The target is T cell receptor alpha variable 9-1.

Target sequence: MNSSPGPAIALFLMFGGINGDSVVQTEGQVLPSEGDSLIVNCSYETTQYPSLFWYVQYPGEGPQLHLKAMKANDKGRNKGFEAMYRKETTSFHLEKDSVQESDSAVYFCALS

Starting antibody Fv, numbered sequentially along each chain: VH: QITLKESGPTLVKPTQTLTLTCTFSGFSLTTSGMRVSWIRQPPGKALEWLASIGWLGLKVYNPSLKSRLTVTKDTSKNQVVLTMTNMDPVDTATYYCARGRGTRLDYWGQGTLVTVSS VL: DIQMTQSPSSLSTSVGDRVTITCRASQDVDDDLAWYQQKPGKAPKLLIYDATSLQSGVASRFSGSGSGTDFTFTISSLQPEDVATYFCQQDRYYPFTFGQGTKLEIK

The two are predicted to dock like this:
Amino acid sequence: MNSSPGPAIALFLMFGGINGDSVVQTEGQVLPSEGDSLIVNCSYETTQYPSLFWYVQYPGEGPQLHLKAMKANDKGRNKGFEAMYRKETTSFHLEKDSVQESDSAVYFCALS
Amino acid sequence: QITLKESGPTLVKPTQTLTLTCTFSGFSLTTSGMRVSWIRQPPGKALEWLASIGWLGLKVYNPSLKSRLTVTKDTSKNQVVLTMTNMDPVDTATYYCARGRGTRLDYWGQGTLVTVSS
Amino acid sequence: DIQMTQSPSSLSTSVGDRVTITCRASQDVDDDLAWYQQKPGKAPKLLIYDATSLQSGVASRFSGSGSGTDFTFTISSLQPEDVATYFCQQDRYYPFTFGQGTKLEIK
Repeated sequence: MNSSPGPAIALFLMFGGINGDSVVQTEGQVLPSEGDSLIVNCSYETTQYPSLFWYVQYPGEGPQLHLKAMKANDKGRNKGFEAMYRKETTSFHLEKDSVQESDSAVYFCALS
Repeated sequence: QITLKESGPTLVKPTQTLTLTCTFSGFSLTTSGMRVSWIRQPPGKALEWLASIGWLGLKVYNPSLKSRLTVTKDTSKNQVVLTMTNMDPVDTATYYCARGRGTRLDYWGQGTLVTVSS
Repeated sequence: DIQMTQSPSSLSTSVGDRVTITCRASQDVDDDLAWYQQKPGKAPKLLIYDATSLQSGVASRFSGSGSGTDFTFTISSLQPEDVATYFCQQDRYYPFTFGQGTKLEIK
């Protein structure tokens, strides 16, 4: 399936900012084509050892937990998505090998 | 090749403010997960972590010294600066800067001895 | 703050001997524990990170074990160049804290 010109899958990533003990930086918008592989960056710094989360909000719905990792080197998985808790690069990037139109949603990275 | 070097005064008087610069090469403080930390060691005593500054700009200070410490960075110059106010003879120590990705300190500068004396 | 209690404080032994140094954390630090070697007048050198992982370029006679609160550093066969002070450090919670050190000497 080379160069599929179909509608771009809209993955809207909303989260960034600073609270006193942490910083989260992520991408603002990603528009892959159906069938593409996807890596969506989430980077963080923190003064505490966090748990890491990806949330998803489908059109017309409220946010729901998508996947999580509770400690370093854990991997969260859901619906073909994965994210690895990387201590050395302070990252929790969301990955999927082949995105589908049904994946269109707002995704946001968070820590606790 | 990764190097760090501390520079600044080696003798300060009590109550003065100490300013130390860490100049490094072979890595960038913009690299994901990168941090530069300041650690000191009084003669014959244990190492004490003072402060860190990370690639996203988060600054972290040892709570026991927080009111006296400021850490800043200039990523274009590959420098991190530590300022410590109201120096006292008990602050006499060798001061090191070190880098780490994540939390470990894998490369250290040679250290600079700072003596606080009248 | 997490206290790192290291023992013994000093130790004198012979070339070829097995050396064991312990480190106890006052709270659970999982495996976020490092071991450093420091020779007189020099900066510390990282030997072991994440409790058991050998830093690149470090001799295989050095090893670490443990998790949680109790950690052990081992030199399987002491060499003359291993004369130094050894420190543990927890790097899970701020402030990062170091053990008081173990001075290792050759008899």

All structures and binding outcomes here are computed predictions, not measurements.

Where does heavy W55N + light R92Y belong: stronger binder, weaker binder, or no change?

It is predicted to be a far weaker binder than the start. Heavy Trp55 in CDR-H2 lies against target Ser43 and Glu45 and hydrogen-bonds to Thr90, while light Arg92 in CDR-L3 rests on target Tyr49. The variant cannot be placed reliably on the target. Asparagine offers much less packing surface than tryptophan, but either change could be responsible.

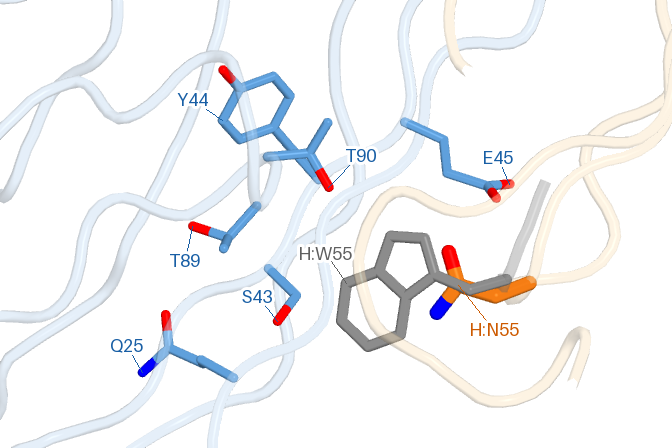
Heavy W55N is shown near target Ser43, Glu45 and Thr90, with the old side chain gray, the new one orange and target residues blue. In every panel, a dashed line is a polar contact in that particular model; the discussion ignores those that don't recur across predictions.

Does heavy S32T + light D91Y sacrifice binding strength?

Yes, a great deal of predicted strength is lost. Heavy Ser32 in CDR-H1 hydrogen-bonds to the backbone of target Thr89, and light Asp91 only grazes target Lys87. Both replacements add bulk, so crowding is plausible, though there is no dependable structure to confirm it.

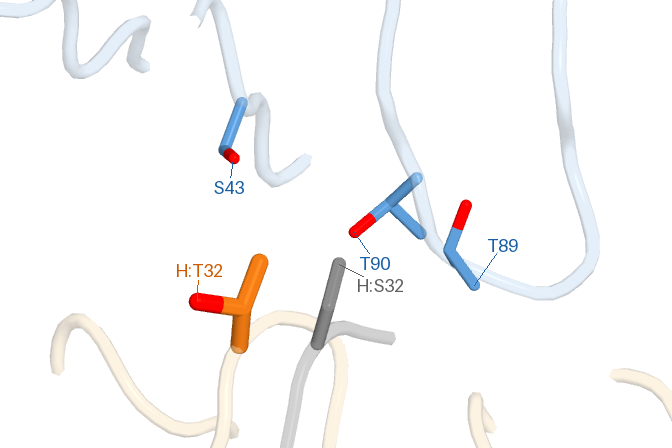
Heavy S32T is shown with target Ser43, Thr89 and Thr90.

Does heavy S32Y + heavy R101Y confer improved recognition of the target?

No, modelled recognition worsens sharply, and the binding arrangement becomes uncertain. A large ring replaces the small serine beside target Thr89, and CDR-H3 loses a positive side chain that lies against target Glu88. Poor fit, lost charge attraction or both may be at work.

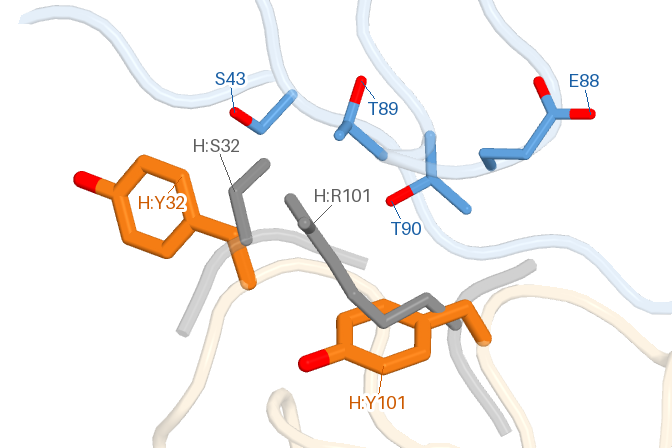
Heavy S32Y + heavy R101Y is shown with target Ser43, Glu88, Thr89 and Thr90.

Could heavy L56Y weaken the interaction with the target?

Yes, it is predicted to weaken it. Heavy Leu56 in CDR-H2 nestles among target Val23, Gln25, Ser43, Tyr44 and Glu45. With tyrosine as the only change, no convincing complex emerges, suggesting that these strands accommodate leucine better than a longer, rigid aromatic group.

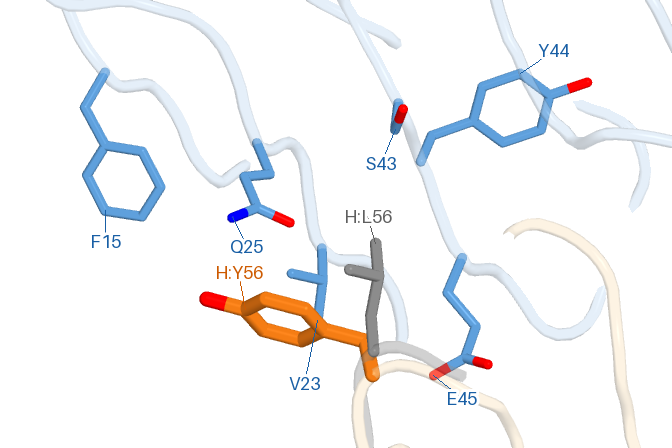
Heavy L56Y is shown with target Val23, Gln25, Ser43, Tyr44 and Glu45.

Does heavy W55R + heavy G102Y sort as a stronger binder, a weaker binder, or no change?

It sorts as a much weaker binder in the prediction, with no trustworthy placement. Arginine removes the heavy Trp55 ring from target Ser43 and Glu45. Heavy Gly102 shares a backbone hydrogen bond with target Glu88, a close approach that tyrosine might obstruct. The trial does not separate these effects.

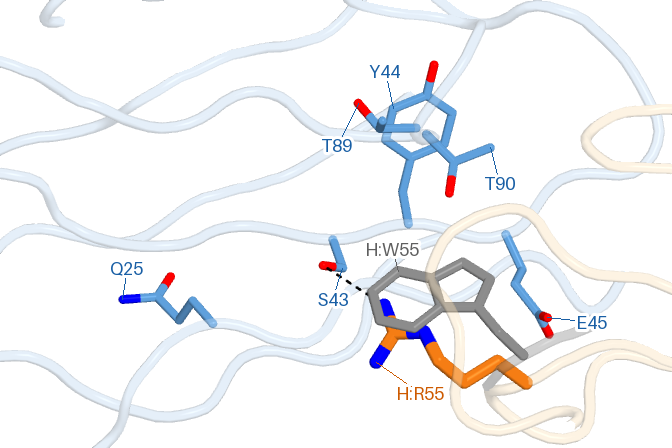
Heavy W55R is shown with target Ser43, Glu45 and Thr90.

Does heavy G100S + heavy R104K sacrifice binding strength?

No, predicted strength is about the same, so the start remains the running best. Heavy Lys104 keeps the salt bridge that arginine makes with target Glu88, which suggests that either positive side chain serves. Heavy position 100 has no lasting contact before or after, and heavy Leu56 slips away from target Ser43.

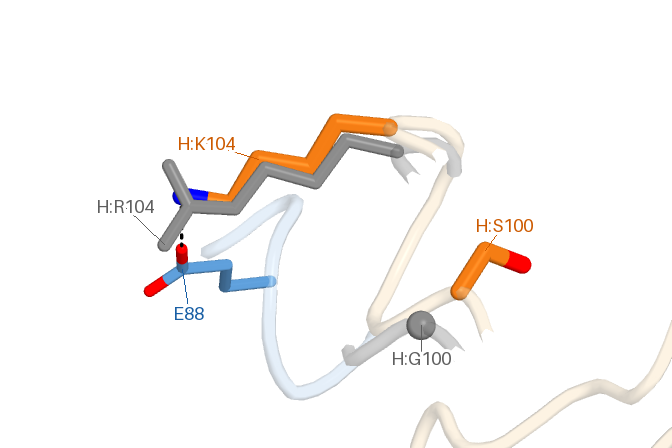
Heavy G100S + heavy R104K is shown with target Glu88.

Does heavy L58K + light D91W improve recognition of the target?

No, predicted recognition worsens. Heavy Leu58 sits against target Asp21, Val23, Glu45 and Thr46. Lysine gives up the first two, reaching Thr47 and hydrogen-bonding to the Gly20 backbone instead. Nearby, heavy Trp55 loses its packing against target Glu45, and heavy Leu56 trades target Val23 and Gln25 for Val24. Light Trp91 merely brushes target Tyr49. Disturbed CDR-H2 packing is a plausible cause, though the light change may contribute.

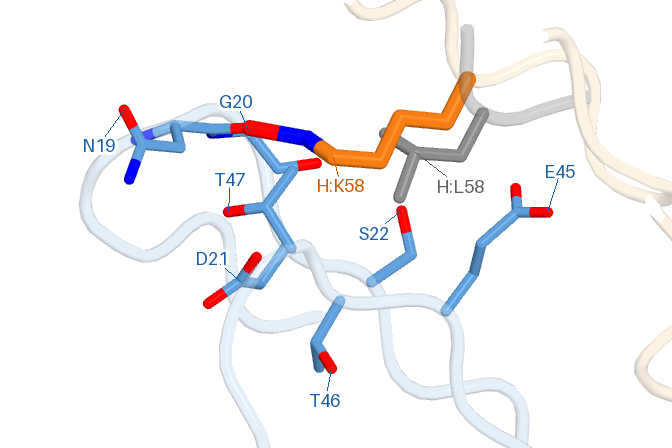
Heavy L58K is shown with target Gly20, Asp21, Glu45, Thr46 and Thr47.

Could heavy K59E + heavy G100A weaken the interaction?

That is unlikely: the pair is predicted to strengthen it, and both changes enter the running best. Neither position holds a steady contact with the target before or after, so contacts do not explain the gain. Charge reversal in CDR-H2 or a less flexible CDR-H3 might help indirectly.

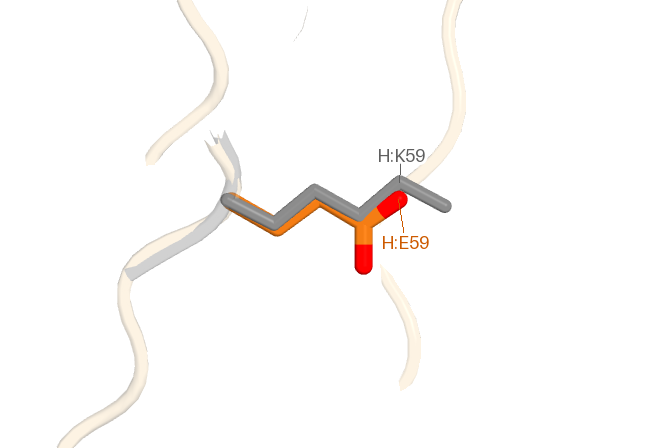
Heavy K59E is shown, with no target residue close enough to draw.

Which bin fits heavy S32N + light Y94P: stronger binder, weaker binder, or no change?

It is a weaker predicted binder than the new running best. Heavy Asn32 loses serine's hydrogen bond to the target Thr89 backbone and only skims Ser43 and Thr89. Light Pro94 lies against target Thr47 as tyrosine does, but light Arg92 leaves target Tyr49. New contacts from heavy Thr103 to target Tyr49 and from light Tyr93 to target Gln48 apparently do not compensate.

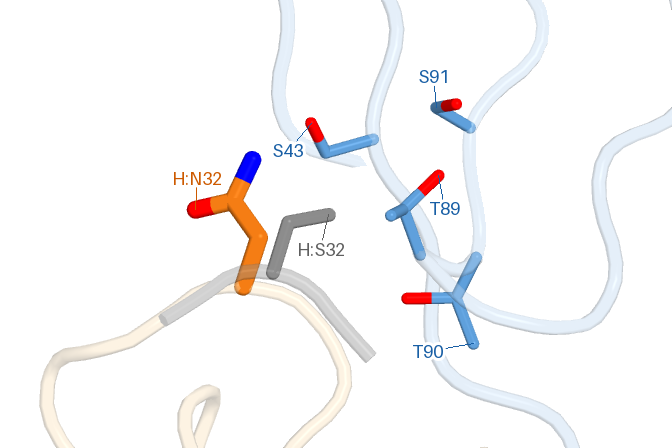
Heavy S32N is shown with target Ser43, Thr89, Thr90 and Ser91.

Does light R92M sacrifice binding strength?

Yes, computed strength falls. Light Arg92 rests against target Tyr49, whereas methionine finds no stable contact. Arginine's flat, charged end suits an aromatic ring, and losing that pairing probably outweighs what heavy Thr103 gains: contact with target Tyr49 and a hydrogen bond to Lys87.

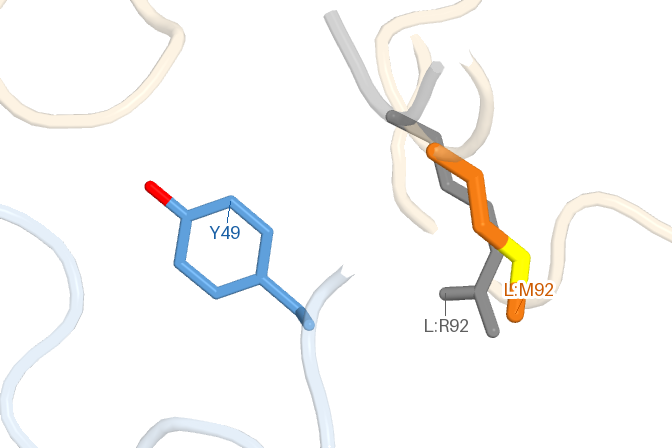
Light R92M is shown with target Tyr49.

Does heavy G33D + heavy M34V confer better recognition of the target?

No, recognition is predicted to be far worse, and no reliable complex is found. The backbone of heavy Gly33 hydrogen-bonds to target Thr89 and Thr90, while heavy Met34 hardly reaches target Glu45. Aspartate may force bulk and charge into a tight space, although valine could also reshape CDR-H1.

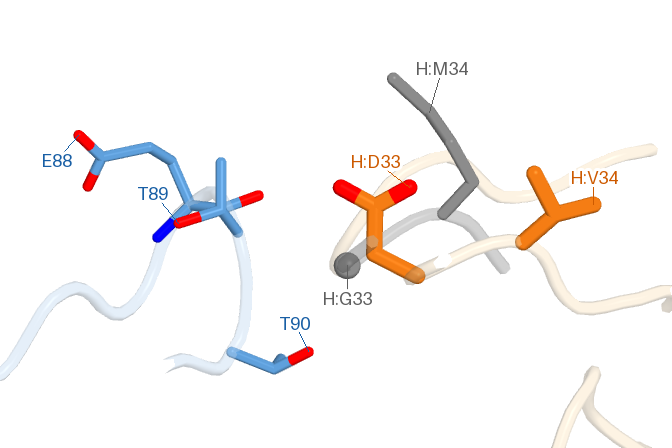
Heavy G33D + heavy M34V is shown with target Glu88, Thr89 and Thr90.

Could heavy T103S + light R92F weaken the interaction with the target?

Yes, a weaker interaction is expected. Light Phe92 fails to keep arginine's contact with target Tyr49, echoing methionine. Heavy Ser103, like threonine, makes only glancing contact. The heavy Gly102 backbone gains a hydrogen bond to target Tyr49, but light Asp50 now sits near target Glu88, where like charges may repel.

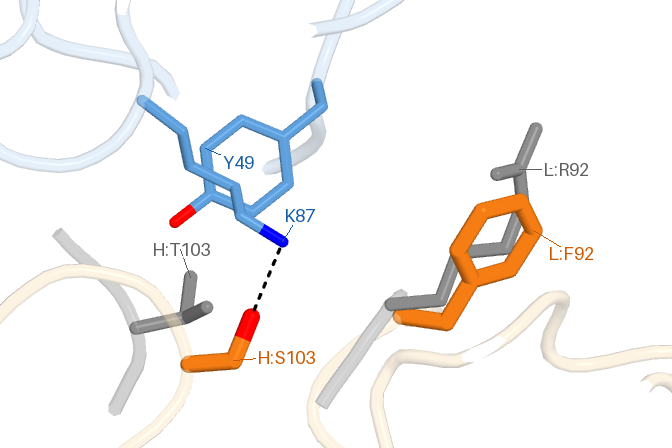
Heavy T103S + light R92F is shown with target Tyr49 and Lys87.

Where does light D91E fall: stronger binder, weaker binder, or no change?

The prediction is a weaker binder. Light Asp91 has no persistent target contact in the running best. The longer glutamate just reaches target Tyr49, and heavy Thr103 settles against that ring while light Arg92 loses it. Even with charge conserved, extra length seems able to dislodge a useful neighbour.

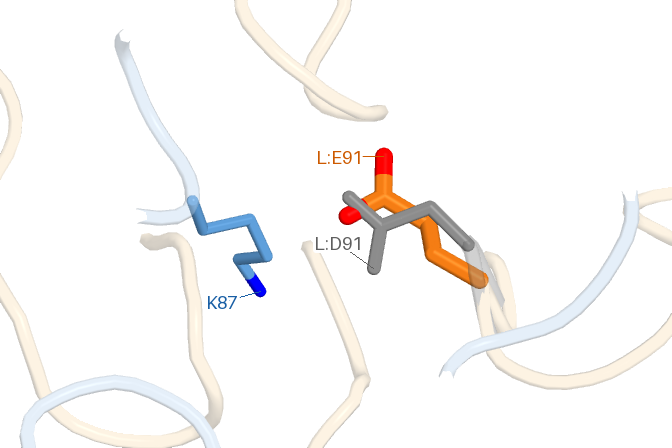
Light D91E is shown with target Lys87.

Does heavy T103Q sacrifice binding strength?

No, predicted strength improves, and the change joins the running best. Heavy Thr103 in CDR-H3 only grazes target Lys87, and glutamine has no steady target contact at all. The gain belongs to this one change, but the contacts leave it unexplained.

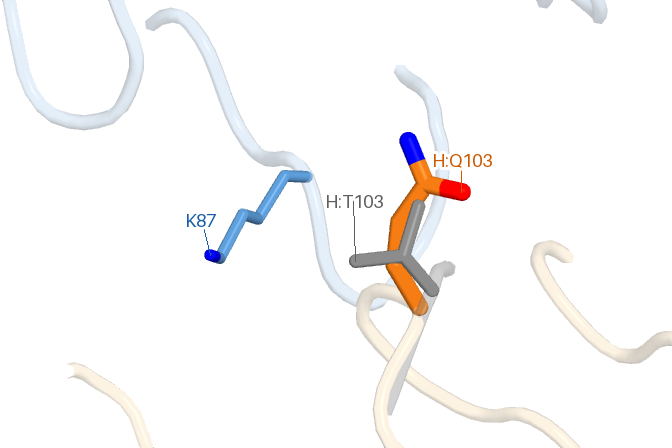
Heavy T103Q is shown with target Lys87.

Does heavy W55F + heavy L105I confer improved recognition of the target?

Yes, modelled recognition improves, and both changes are kept. Heavy Phe55 preserves the packing against target Ser43 and Glu45 and the backbone hydrogen bond to Glu45. Tryptophan's hydrogen bond to target Thr90 disappears, while heavy Ser32 gains one to target Ser43. Heavy position 105 has no lasting target contact with either residue. A smaller aromatic ring thus appears sufficient, although neither change can take sole credit.

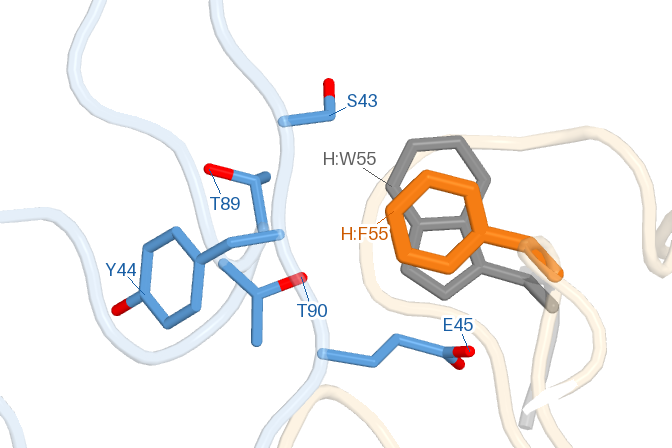
Heavy W55F is shown with target Ser43, Glu45 and Thr90.

The overall best design carries heavy W55F + K59E + G100A + T103Q + L105I, leaves the light chain unchanged, and is predicted to bind far better than the start.

Final sequence: VH: QITLKESGPTLVKPTQTLTLTCTFSGFSLTTSGMRVSWIRQPPGKALEWLASIGFLGLEVYNPSLKSRLTVTKDTSKNQVVLTMTNMDPVDTATYYCARARGQRIDYWGQGTLVTVSS VL: DIQMTQSPSSLSTSVGDRVTITCRASQDVDDDLAWYQQKPGKAPKLLIYDATSLQSGVASRFSGSGSGTDFTFTISSLQPEDVATYFCQQDRYYPFTFGQGTKLEIK

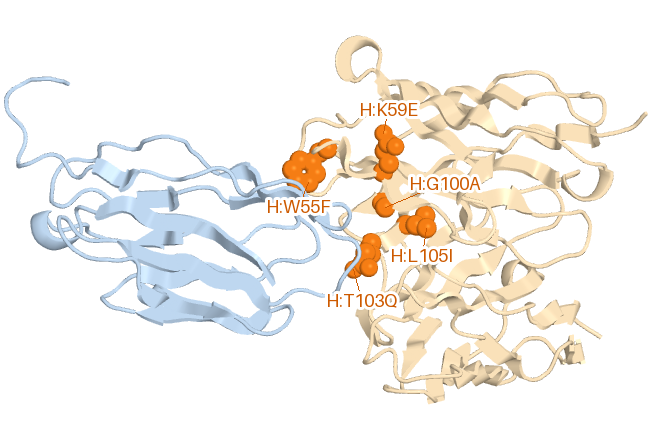
The whole final complex is shown with the target pale blue, the binder pale orange and the side chains that differ from the start as orange spheres.

Against this target, the predictions favor a CDR-H2 that hydrogen-bonds to target Glu45 through its backbone and covers the surrounding surface with hydrophobic side chains: an aromatic ring at heavy 55, leucines at heavy 56 and 58, and heavy Val60. They also favor small residues, heavy Ser32, Gly33 and Gly102, where the binder meets the backbone of target Glu88 and Thr89.

Complementary charges complete the modelled interface. Heavy Arg35 pairs with target Glu45, arginine or lysine at heavy 104 with target Glu88, and light Asp32 and Asp50 with target Lys87. Light Tyr94 rests on target Thr47, and light Arg92 on target Tyr49, a contact whose loss repeatedly accompanies weaker predicted binding.

The predictions argue against tyrosine at heavy 56, glutamate at light 91 and replacing light Arg92. On the less certain evidence of paired changes, they also discourage enlarging heavy 32, 33 or 102 and putting polar or charged side chains at heavy 55 or 58. The designs they favor keep the central contacts and vary mostly at neighbouring positions with little direct hold on the target, namely heavy 59, 100, 103 and 105.